Engineer: The surface this binder covers is a mostly helical face of a bacterial DUF5615 domain-containing protein, where hydrophobic side chains lie among polar and charged ones.

The target is: MKLLIDENISPIVTEHLRSLGYDVKSIRECCKGYDDEKVVEIALHEERTIITYDLDFGDLYRNFGVSSIILRLRTRNPAIAVKYLVSYLLIMKEHQIDMKGKLAVVTEGKIRTIG

The starting 70-residue minibinder is: SSLSSLEKALLLFFRFLDEVLENDDDDEEDERRLEEVLREIEEKFGPFSEEVIRVMRSLFRLIVAEKRRR

Structure prediction before any mutation:
């Protein structure tokens, strides 16, 4: 699974995902200041799933079909973000679920997938 | 729908990680509890792949590092 990490997400998340063997591209590293439409273009072109805190990606998913995981957590603590994100990715892999064309909303109590 | 074995294991493991972050125990005690929890997870829901266990251990280390920063 190929990931695209939105600019607002801590480098700790990117580093941990790479340590686990994920193919990760970071907007903070390559593309600071890109607006959401440019981020969507990268994700579609490179077949990456966007990781973001921004609920506006729900609309971008509906408009462009870009695969997205939106983190709706009570905190932006990077360790907590990694805990929930990595666990979701493990569950996806275990069930052989492809994120292509899907939107997931991850919260502390439940995970909701649309698409 | 029912939860898979992995999902049940992760729920139990999350409770453990929350306890680690919130308690005042030292690293030796947290590590001892990690081994107990992993054994319980394997007994109740396992076996799991080396990858799954490696990820759980990596999450534990990340939580311990966060606890120390406070």
């Amino acid at each position: 699974m190929k990931l695209l990490i939105d600019e607002n997400i801590s480098p700790i998340v990117t580093e941990h995902l790479r340590s686990l063997g994920y193919d990760v591209k970071s907007i903070r590293e390559c593309c600071k200041g890109y607006d959401d439409e440019k981020v969507v273009e990268i994700a579609l072109h490179e077949e990456r799933t966007i990781i973001t805190y921004d609920l506006d990606f729900g609309d971008l998913y509906r408009n462009f079909g870009v695969s997205s995981i939106i983190l709706r957590l009570r905190t932006r603590n990077p360790a907590i973000a990694v805990k929930y994100l990595v666990s979701y990715l493990l569950i996806m892999k275990e069930h052989q679920i492809d994120m292509k064309g899907k939107l997931a909303v991850v919260t502390e109590g439940k995970i909701r997938t649309i698409g | 729908s029912s939860l898979s074995s992995l999902e049940k294991a992760l729920l139990l493991f999350f409770r453990f990680l929350d306890e680690v972050l919130e308690n005042d125990d030292d690293d030796e005690e947290d590590e001892r509890r990690l081994e107990e929890v992993l054994r319980e997870i394997e007994e109740k829901f396992g076996p799991f792949s080396e990858e799954v266990i490696r990820v759980m251990r990596s999450l534990f280390r990340l939580i311990v590092a966060e606890k120390r920063r406070r």

Analyst: The binder meets that face with its first and third helices. Every structure and binding effect here is computed, and however plausible, none is measured. Substituted residues are always the binder's, and the partners they touch are the target's.

Engineer: Binder Leu17 rests against target Lys83, and Ser58 hydrogen-bonds to His16. Any binding benefit from Leu17→Gln/Ser58→Ile?

Analyst: None, it's a large predicted liability. Gln17 only grazes Lys83, Ile58 trades the hydrogen bond for contact with Leu20, and binder Leu62 loses Ala79. Either substitution could be responsible.

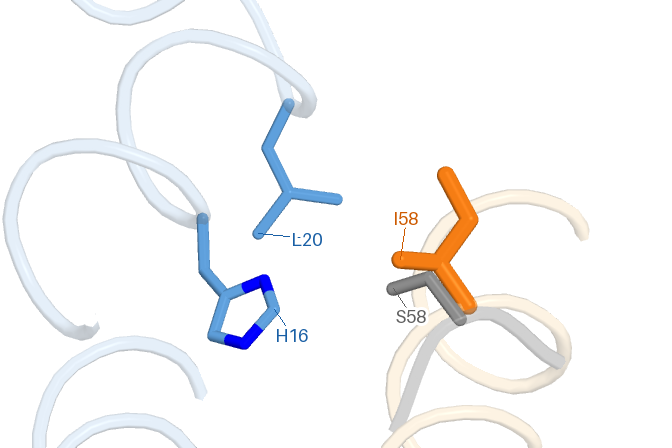
Ser58→Ile beside target His16 and Leu20, with the old side chain gray, the new one orange and target residues blue. Here and below, any dashes link polar atoms that lie close in one sampled model; only those that persist from model to model count as bonds in the text.

Engineer: From the same Lys83 and His16 contacts, does Leu17→Asp/Ser58→Trp damage the interface?

Analyst: Yes, binding likely suffers. Asp17 still touches Lys83 and Trp58 spreads over His16, Leu20 and Val82, but binder Leu59 loses Val82. The broad ring may not repay the missing hydrogen bond.

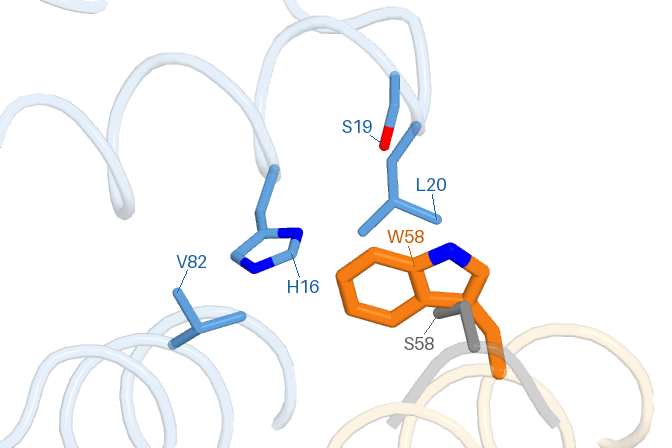
Ser58→Trp with target His16, Ser19, Leu20 and Val82.

Engineer: Asp30, in the second helix, has no steady partner, and Ile63 brushes Ala79 and Ile80. Does the Asp30→Ala/Ile63→Val mutant outperform the baseline?

Analyst: No, it's predicted to underperform badly. Neither new residue holds a contact, and binder Leu59 loses Val86. Valine may be too short, though Ala30 could also matter.

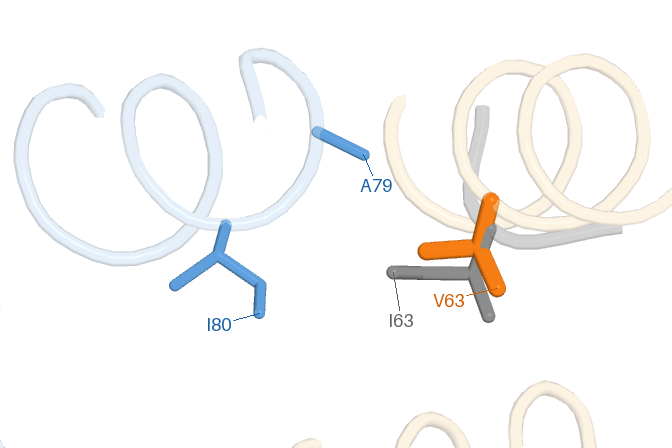
Ile63→Val with target Ala79 and Ile80.

Engineer: Ser5 and Leu11, in the first helix, make no lasting target contact. Does Ser5→Pro/Leu11→Met undermine what the baseline does well?

Analyst: No, it's predicted to build on it, and this mutant becomes the baseline. Neither new residue engages the target, so contacts don't explain the gain.

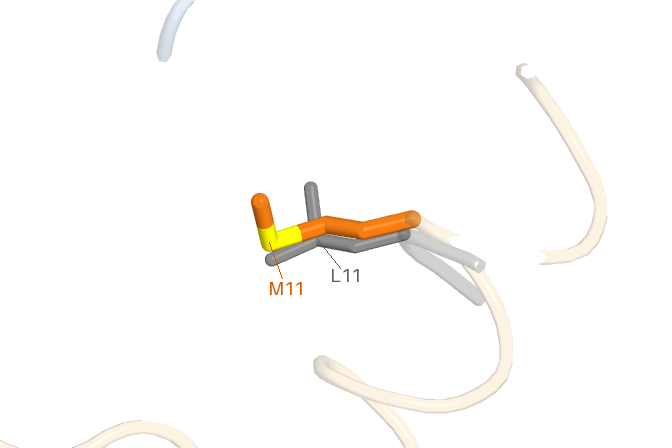
Leu11→Met, with no target residue close enough to draw.

Engineer: Val55 leans on Leu90, while Glu66 hydrogen-bonds to Asn77 and touches Ala79. Evaluate the effect of Val55→Ala/Glu66→Thr on affinity.

Analyst: Predicted affinity decreases. Ala55 keeps Leu90 and Thr66 keeps Ala79, but the bond to Asn77 disappears, probably because threonine cannot reach that loop residue.

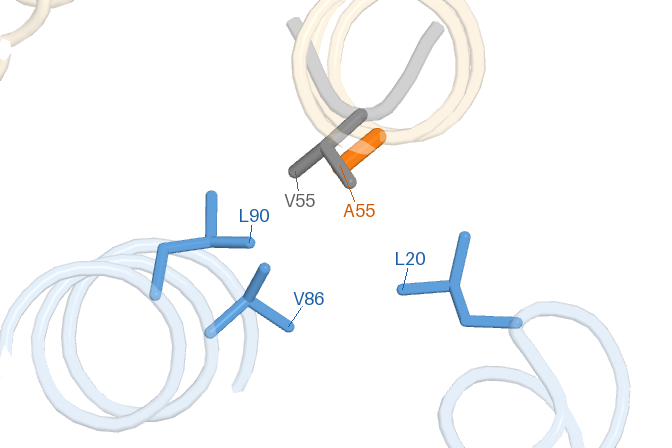
Val55→Ala with target Leu20, Val86 and Leu90.

Engineer: Ile63, in the third helix, now just skims Ala79. Any binding benefit from Ile63→Phe?

Analyst: Yes, a predicted benefit, and it's carried forward. Phe63 lies against Ala79, Ile80 and Lys83. Elsewhere, binder Ser4 gains a hydrogen bond to Glu94 and Leu59 loses Val86. This substitution comes alone, so it earns the credit: the ring plausibly covers nonpolar surface beyond the reach of isoleucine or valine.

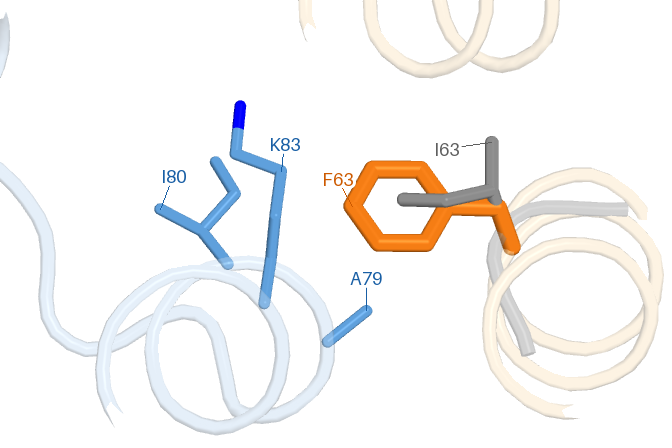
Ile63→Phe with target Ala79, Ile80 and Lys83.

Engineer: Ser2 has no steady partner, and Ser58 bonds to His16. Can you tell me whether Ser2→Ala/Ser58→Thr damages the interface?

Analyst: Yes, binding is expected to suffer greatly. Ala2 stays free, and Thr58 touches Leu20 instead of bonding to His16, although binder Val55 gains Val86 and Leu59 gains Lys83. Threonine's extra methyl may turn its hydroxyl away from the histidine.

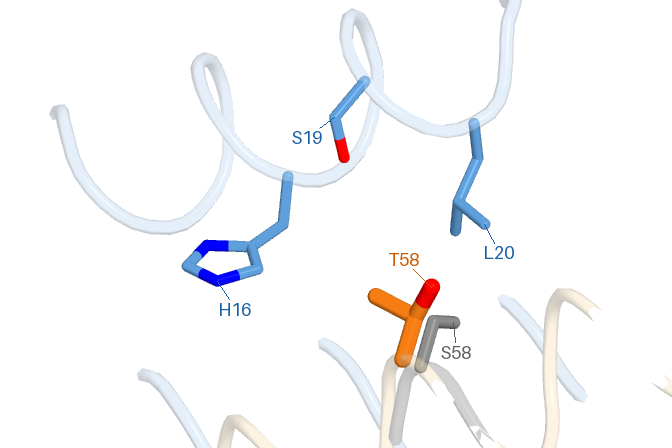
Ser58→Thr with target His16, Ser19 and Leu20.

Engineer: Leu10 sits against Ser87 and Ile91, and Arg70 grazes Asn77. Does Leu10→Val/Arg70→Glu outperform the baseline?

Analyst: No, it underperforms in the predictions. Val10 only brushes Ser87 and Ile111, and Glu70 has no steady contact. Valine probably lacks the length to cover Ile91.

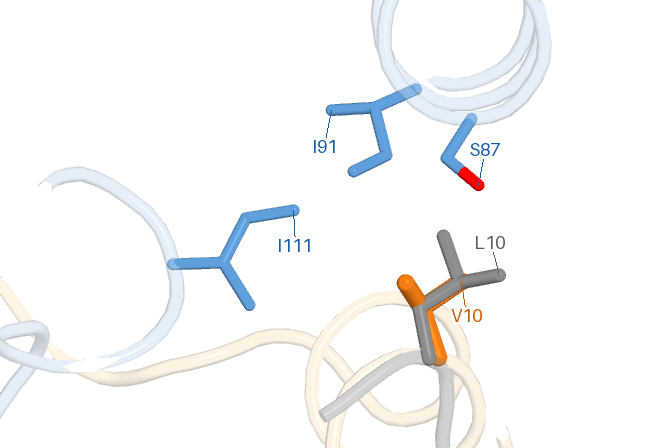
Leu10→Val with target Ser87, Ile91 and Ile111.

Engineer: Ser1 is off the interface, and Val55 touches Leu90. Does Ser1→Asn/Val55→Leu undermine the baseline?

Analyst: Yes, it severely undermines predicted binding. Asn1 remains free, Leu55 reaches both Leu20 and Leu90, and binder Leu6 loses Ile91. The bigger side chain may shift how the helices sit, though the contacts hardly explain so large a drop.

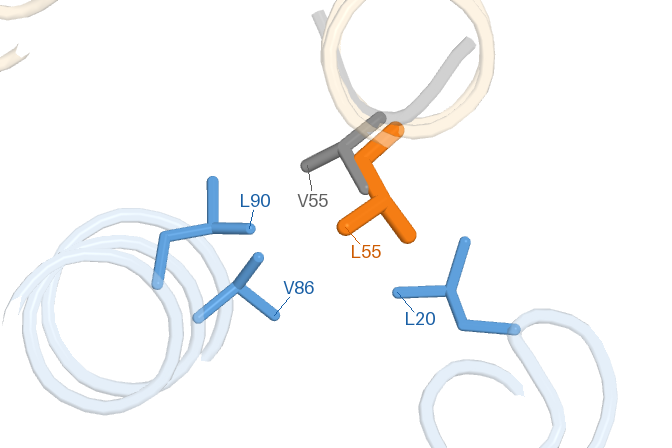
Val55→Leu with target Leu20, Val86 and Leu90.

Engineer: Leu59 presses on Val82, and Arg70 skims Asn77. How does Leu59→Ala/Arg70→Leu affect affinity?

Analyst: Computed affinity falls sharply. Ala59 merely grazes His16 and Leu70 holds no contact, while binder Val55 picks up Leu20 and Val86. Alanine probably leaves a hollow in the hydrophobic center of the interface.

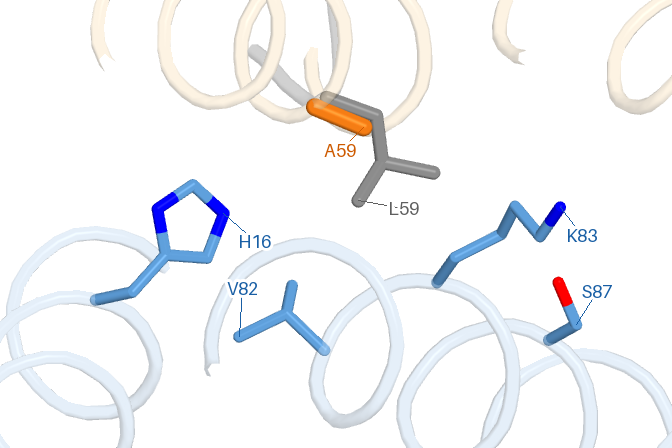
Leu59→Ala with target His16, Val82, Lys83 and Ser87.

Engineer: Leu3, in the opening loop, has no steady partner. Any binding benefit from Leu3→Phe?

Analyst: No predicted benefit, no harm, and the baseline stands. Phe3 finds no partner either, so the ring presumably adds little.

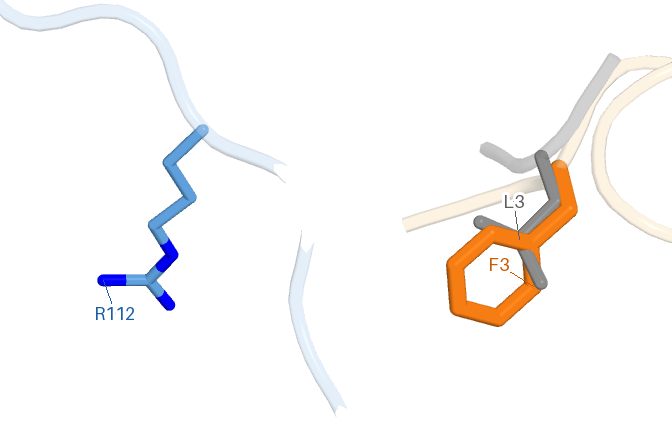
Leu3→Phe with target Arg112.

Engineer: Returning to Leu59 on Val82, does Leu59→Met damage the interface?

Analyst: No, binding is expected to hold, though the baseline keeps leucine. Met59 lies against Lys83 instead. Given the alanine mutant, hydrophobic bulk may matter more here than the exact partner.

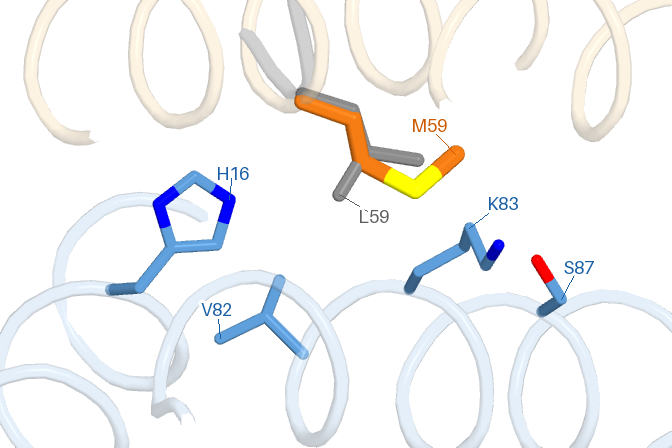
Leu59→Met with target His16, Val82, Lys83 and Ser87.

Engineer: Leu6 nestles among Leu90, Ile91 and Glu94, while Glu66 bonds to Asn77 and touches Ala79. Does Leu6→Phe/Glu66→Lys outperform the baseline?

Analyst: No, it's predicted to fall far short. The binder's placement is too uncertain to read contacts from. Crowding by the ring or the charge reversal could each contribute.

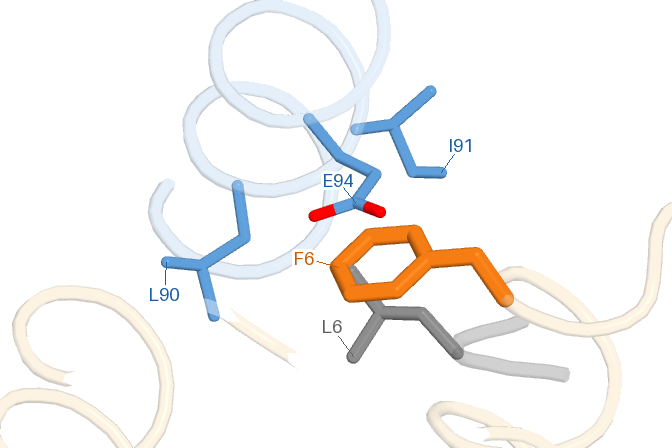
Leu6→Phe with target Leu90, Ile91 and Glu94.

Engineer: Phe14 covers Lys83, Tyr84 and Ser87, and Asn23 sits in a loop without a partner. Does Phe14→His/Asn23→Ser undermine the baseline?

Analyst: No, predicted binding improves, and both substitutions join the baseline. His14 keeps Lys83 and Tyr84 and hydrogen-bonds to Ser87, Ser23 stays free, and binder Leu59 gains Lys83. A polar ring plausibly suits this partly polar patch, though no mutant separates the two substitutions.

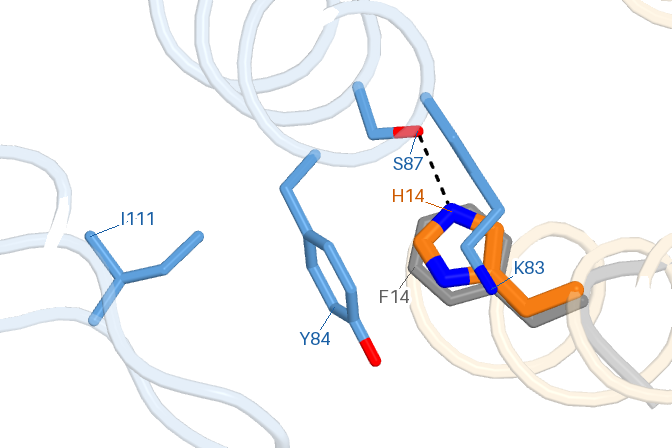
Phe14→His with target Lys83, Tyr84, Ser87 and Ile111.

Engineer: Glu51 forms a salt bridge with Lys93, and Phe63 covers Ala79, Ile80 and Lys83. Evaluate Glu51→Asp/Phe63→Asp for affinity.

Analyst: Modelled affinity decreases. Asp51 keeps the bridge, but Asp63 loses the whole patch. Binder Leu10 and Val52 gain Leu90, while Ser4 loses Glu94, Leu59 loses Lys83 and Leu62 loses His16. A short, charged side chain is probably a poor match for the nonpolar surface under the ring.

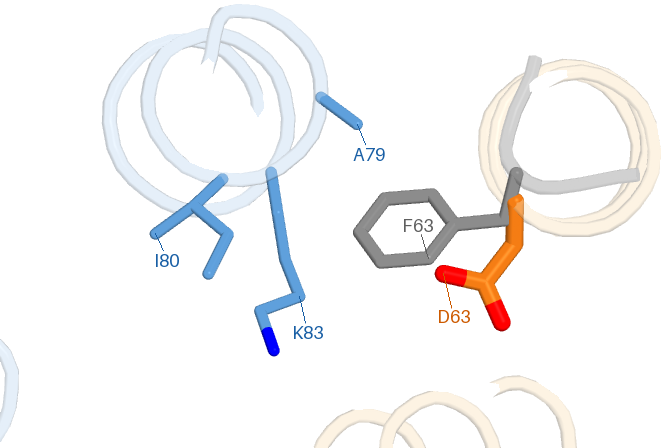
Phe63→Asp with target Ala79, Ile80 and Lys83.

Engineer: Val55 now touches Val86 and Leu90, and Phe63 covers that same patch. Any binding benefit from Val55→Thr/Phe63→Val?

Analyst: None, it's a predicted liability. Thr55 retains only Leu90, and Val63 has no steady contact. Both likely give up hydrophobic burial, one through polarity and the other through size.

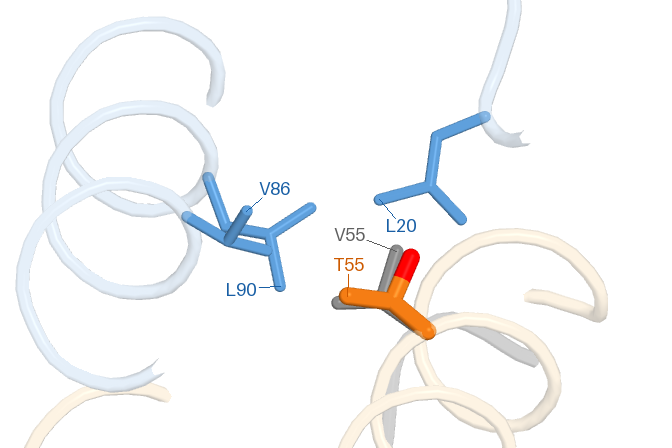
Val55→Thr with target Leu20, Val86 and Leu90.

Engineer: Leu10 meets Ser87 and Ile91, and Glu66 meets Asn77 and Ala79. Does Leu10→Pro/Glu66→Gln damage the interface?

Analyst: Yes, predicted binding suffers heavily. Pro10 loses both partners, Gln66 keeps only Ala79, and binder Leu6 loses Glu94. New hydrogen bonds from binder Glu7 to His95 and from the His14 backbone to Lys83 don't compensate. Proline may distort the helix here, deeper within it than at position 5.

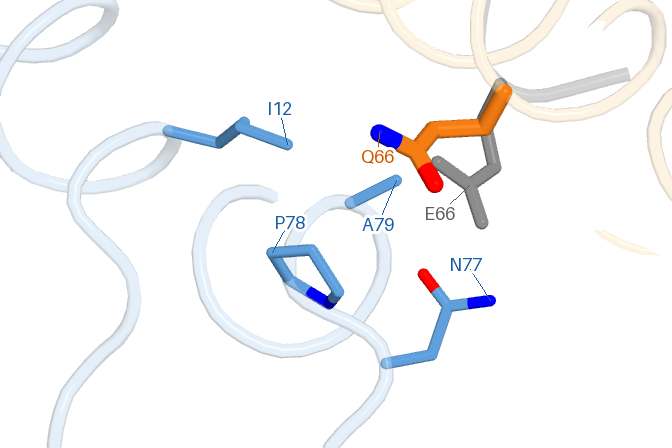
Glu66→Gln with target Ile12, Asn77, Pro78 and Ala79.

Engineer: Starting from those same Leu10 and Glu66 contacts, does Leu10→Arg/Glu66→Asp outperform the baseline?

Analyst: No, it's predicted to underperform by a wide margin. Asp66 preserves the Asn77 bond and touches Ala79, whereas Arg10 keeps Ser87 but loses Ile91. That suggests the larger cost lies in putting a charge where leucine covers a hydrophobic partner.

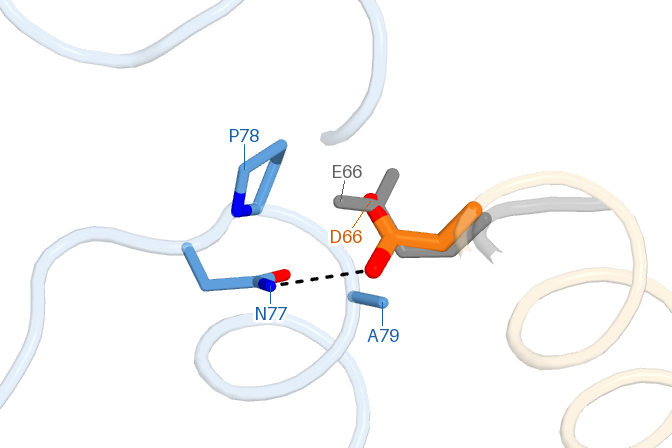
Glu66→Asp with target Asn77, Pro78 and Ala79.

Engineer: Leu6 contacts Leu90, Ile91 and Glu94, and Val52 just reaches Leu90. Does Leu6→Met/Val52→Phe undermine the baseline?

Analyst: No, it keeps pace in the predictions, but isn't carried forward. Met6 keeps Leu90 and Glu94 without Ile91, and Phe52 settles on Leu90. Binder Val55 swaps Leu90 for Leu20, and Leu59 loses Lys83. The gains and losses may cancel.

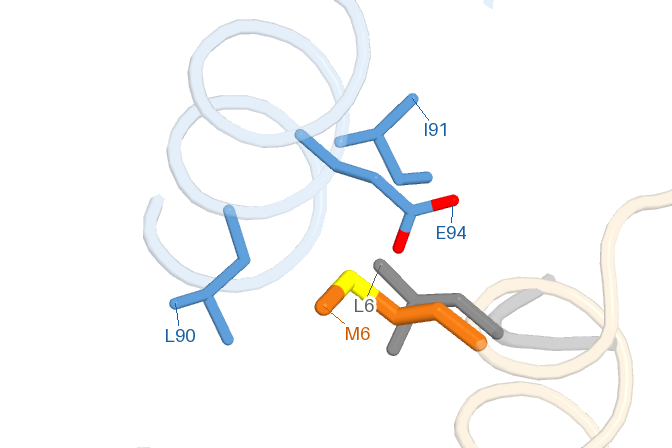
Leu6→Met with target Leu90, Ile91 and Glu94.

Engineer: Which design is best overall?

Analyst: The one carrying Ser5→Pro/Leu11→Met/Phe14→His/Asn23→Ser/Ile63→Phe. It's predicted to bind far better than the start, with a confidently modelled interface.

Its sequence is: SSLSPLEKALMLFHRFLDEVLESDDDDEEDERRLEEVLREIEEKFGPFSEEVIRVMRSLFRLFVAEKRRR

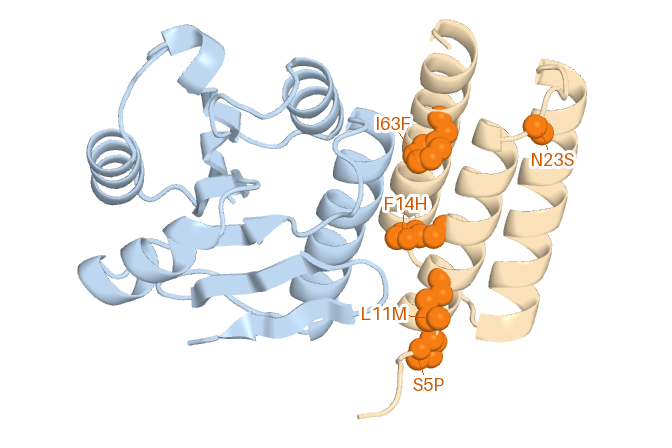
The whole final complex, with the target pale blue, the binder pale orange and side chains that differ from the start as orange spheres.

Engineer: So what does this target want from a binder?

Analyst: The predictions favor a fitted hydrophobic center. That means binder Leu6 and Leu10 on target Ile91, Val55 on Val86 and Leu90, leucine or methionine at 59, and Leu62 on His16, Ala79 and Val82. The clearest single gain is an aromatic ring at 63, over Ala79, Ile80 and Lys83.

Around that center, the favored design hydrogen-bonds from binder Ser4 to target Glu94, His14 to Ser87, Ser58 to His16 and Glu66 to Asn77. Binder Asp18 and Glu51 form salt bridges with Lys83 and Lys93 respectively, and Leu17 also rests on Lys83.

Most warnings come from paired substitutions, so individual blame is tentative. Still, the predictions favor avoiding short side chains at binder positions 10, 59 and 63, charge at 10 or 63, proline at 10, a change of size or polarity at 55, anything larger than serine at 58, and replacements at 66 that give up the bond to Asn77.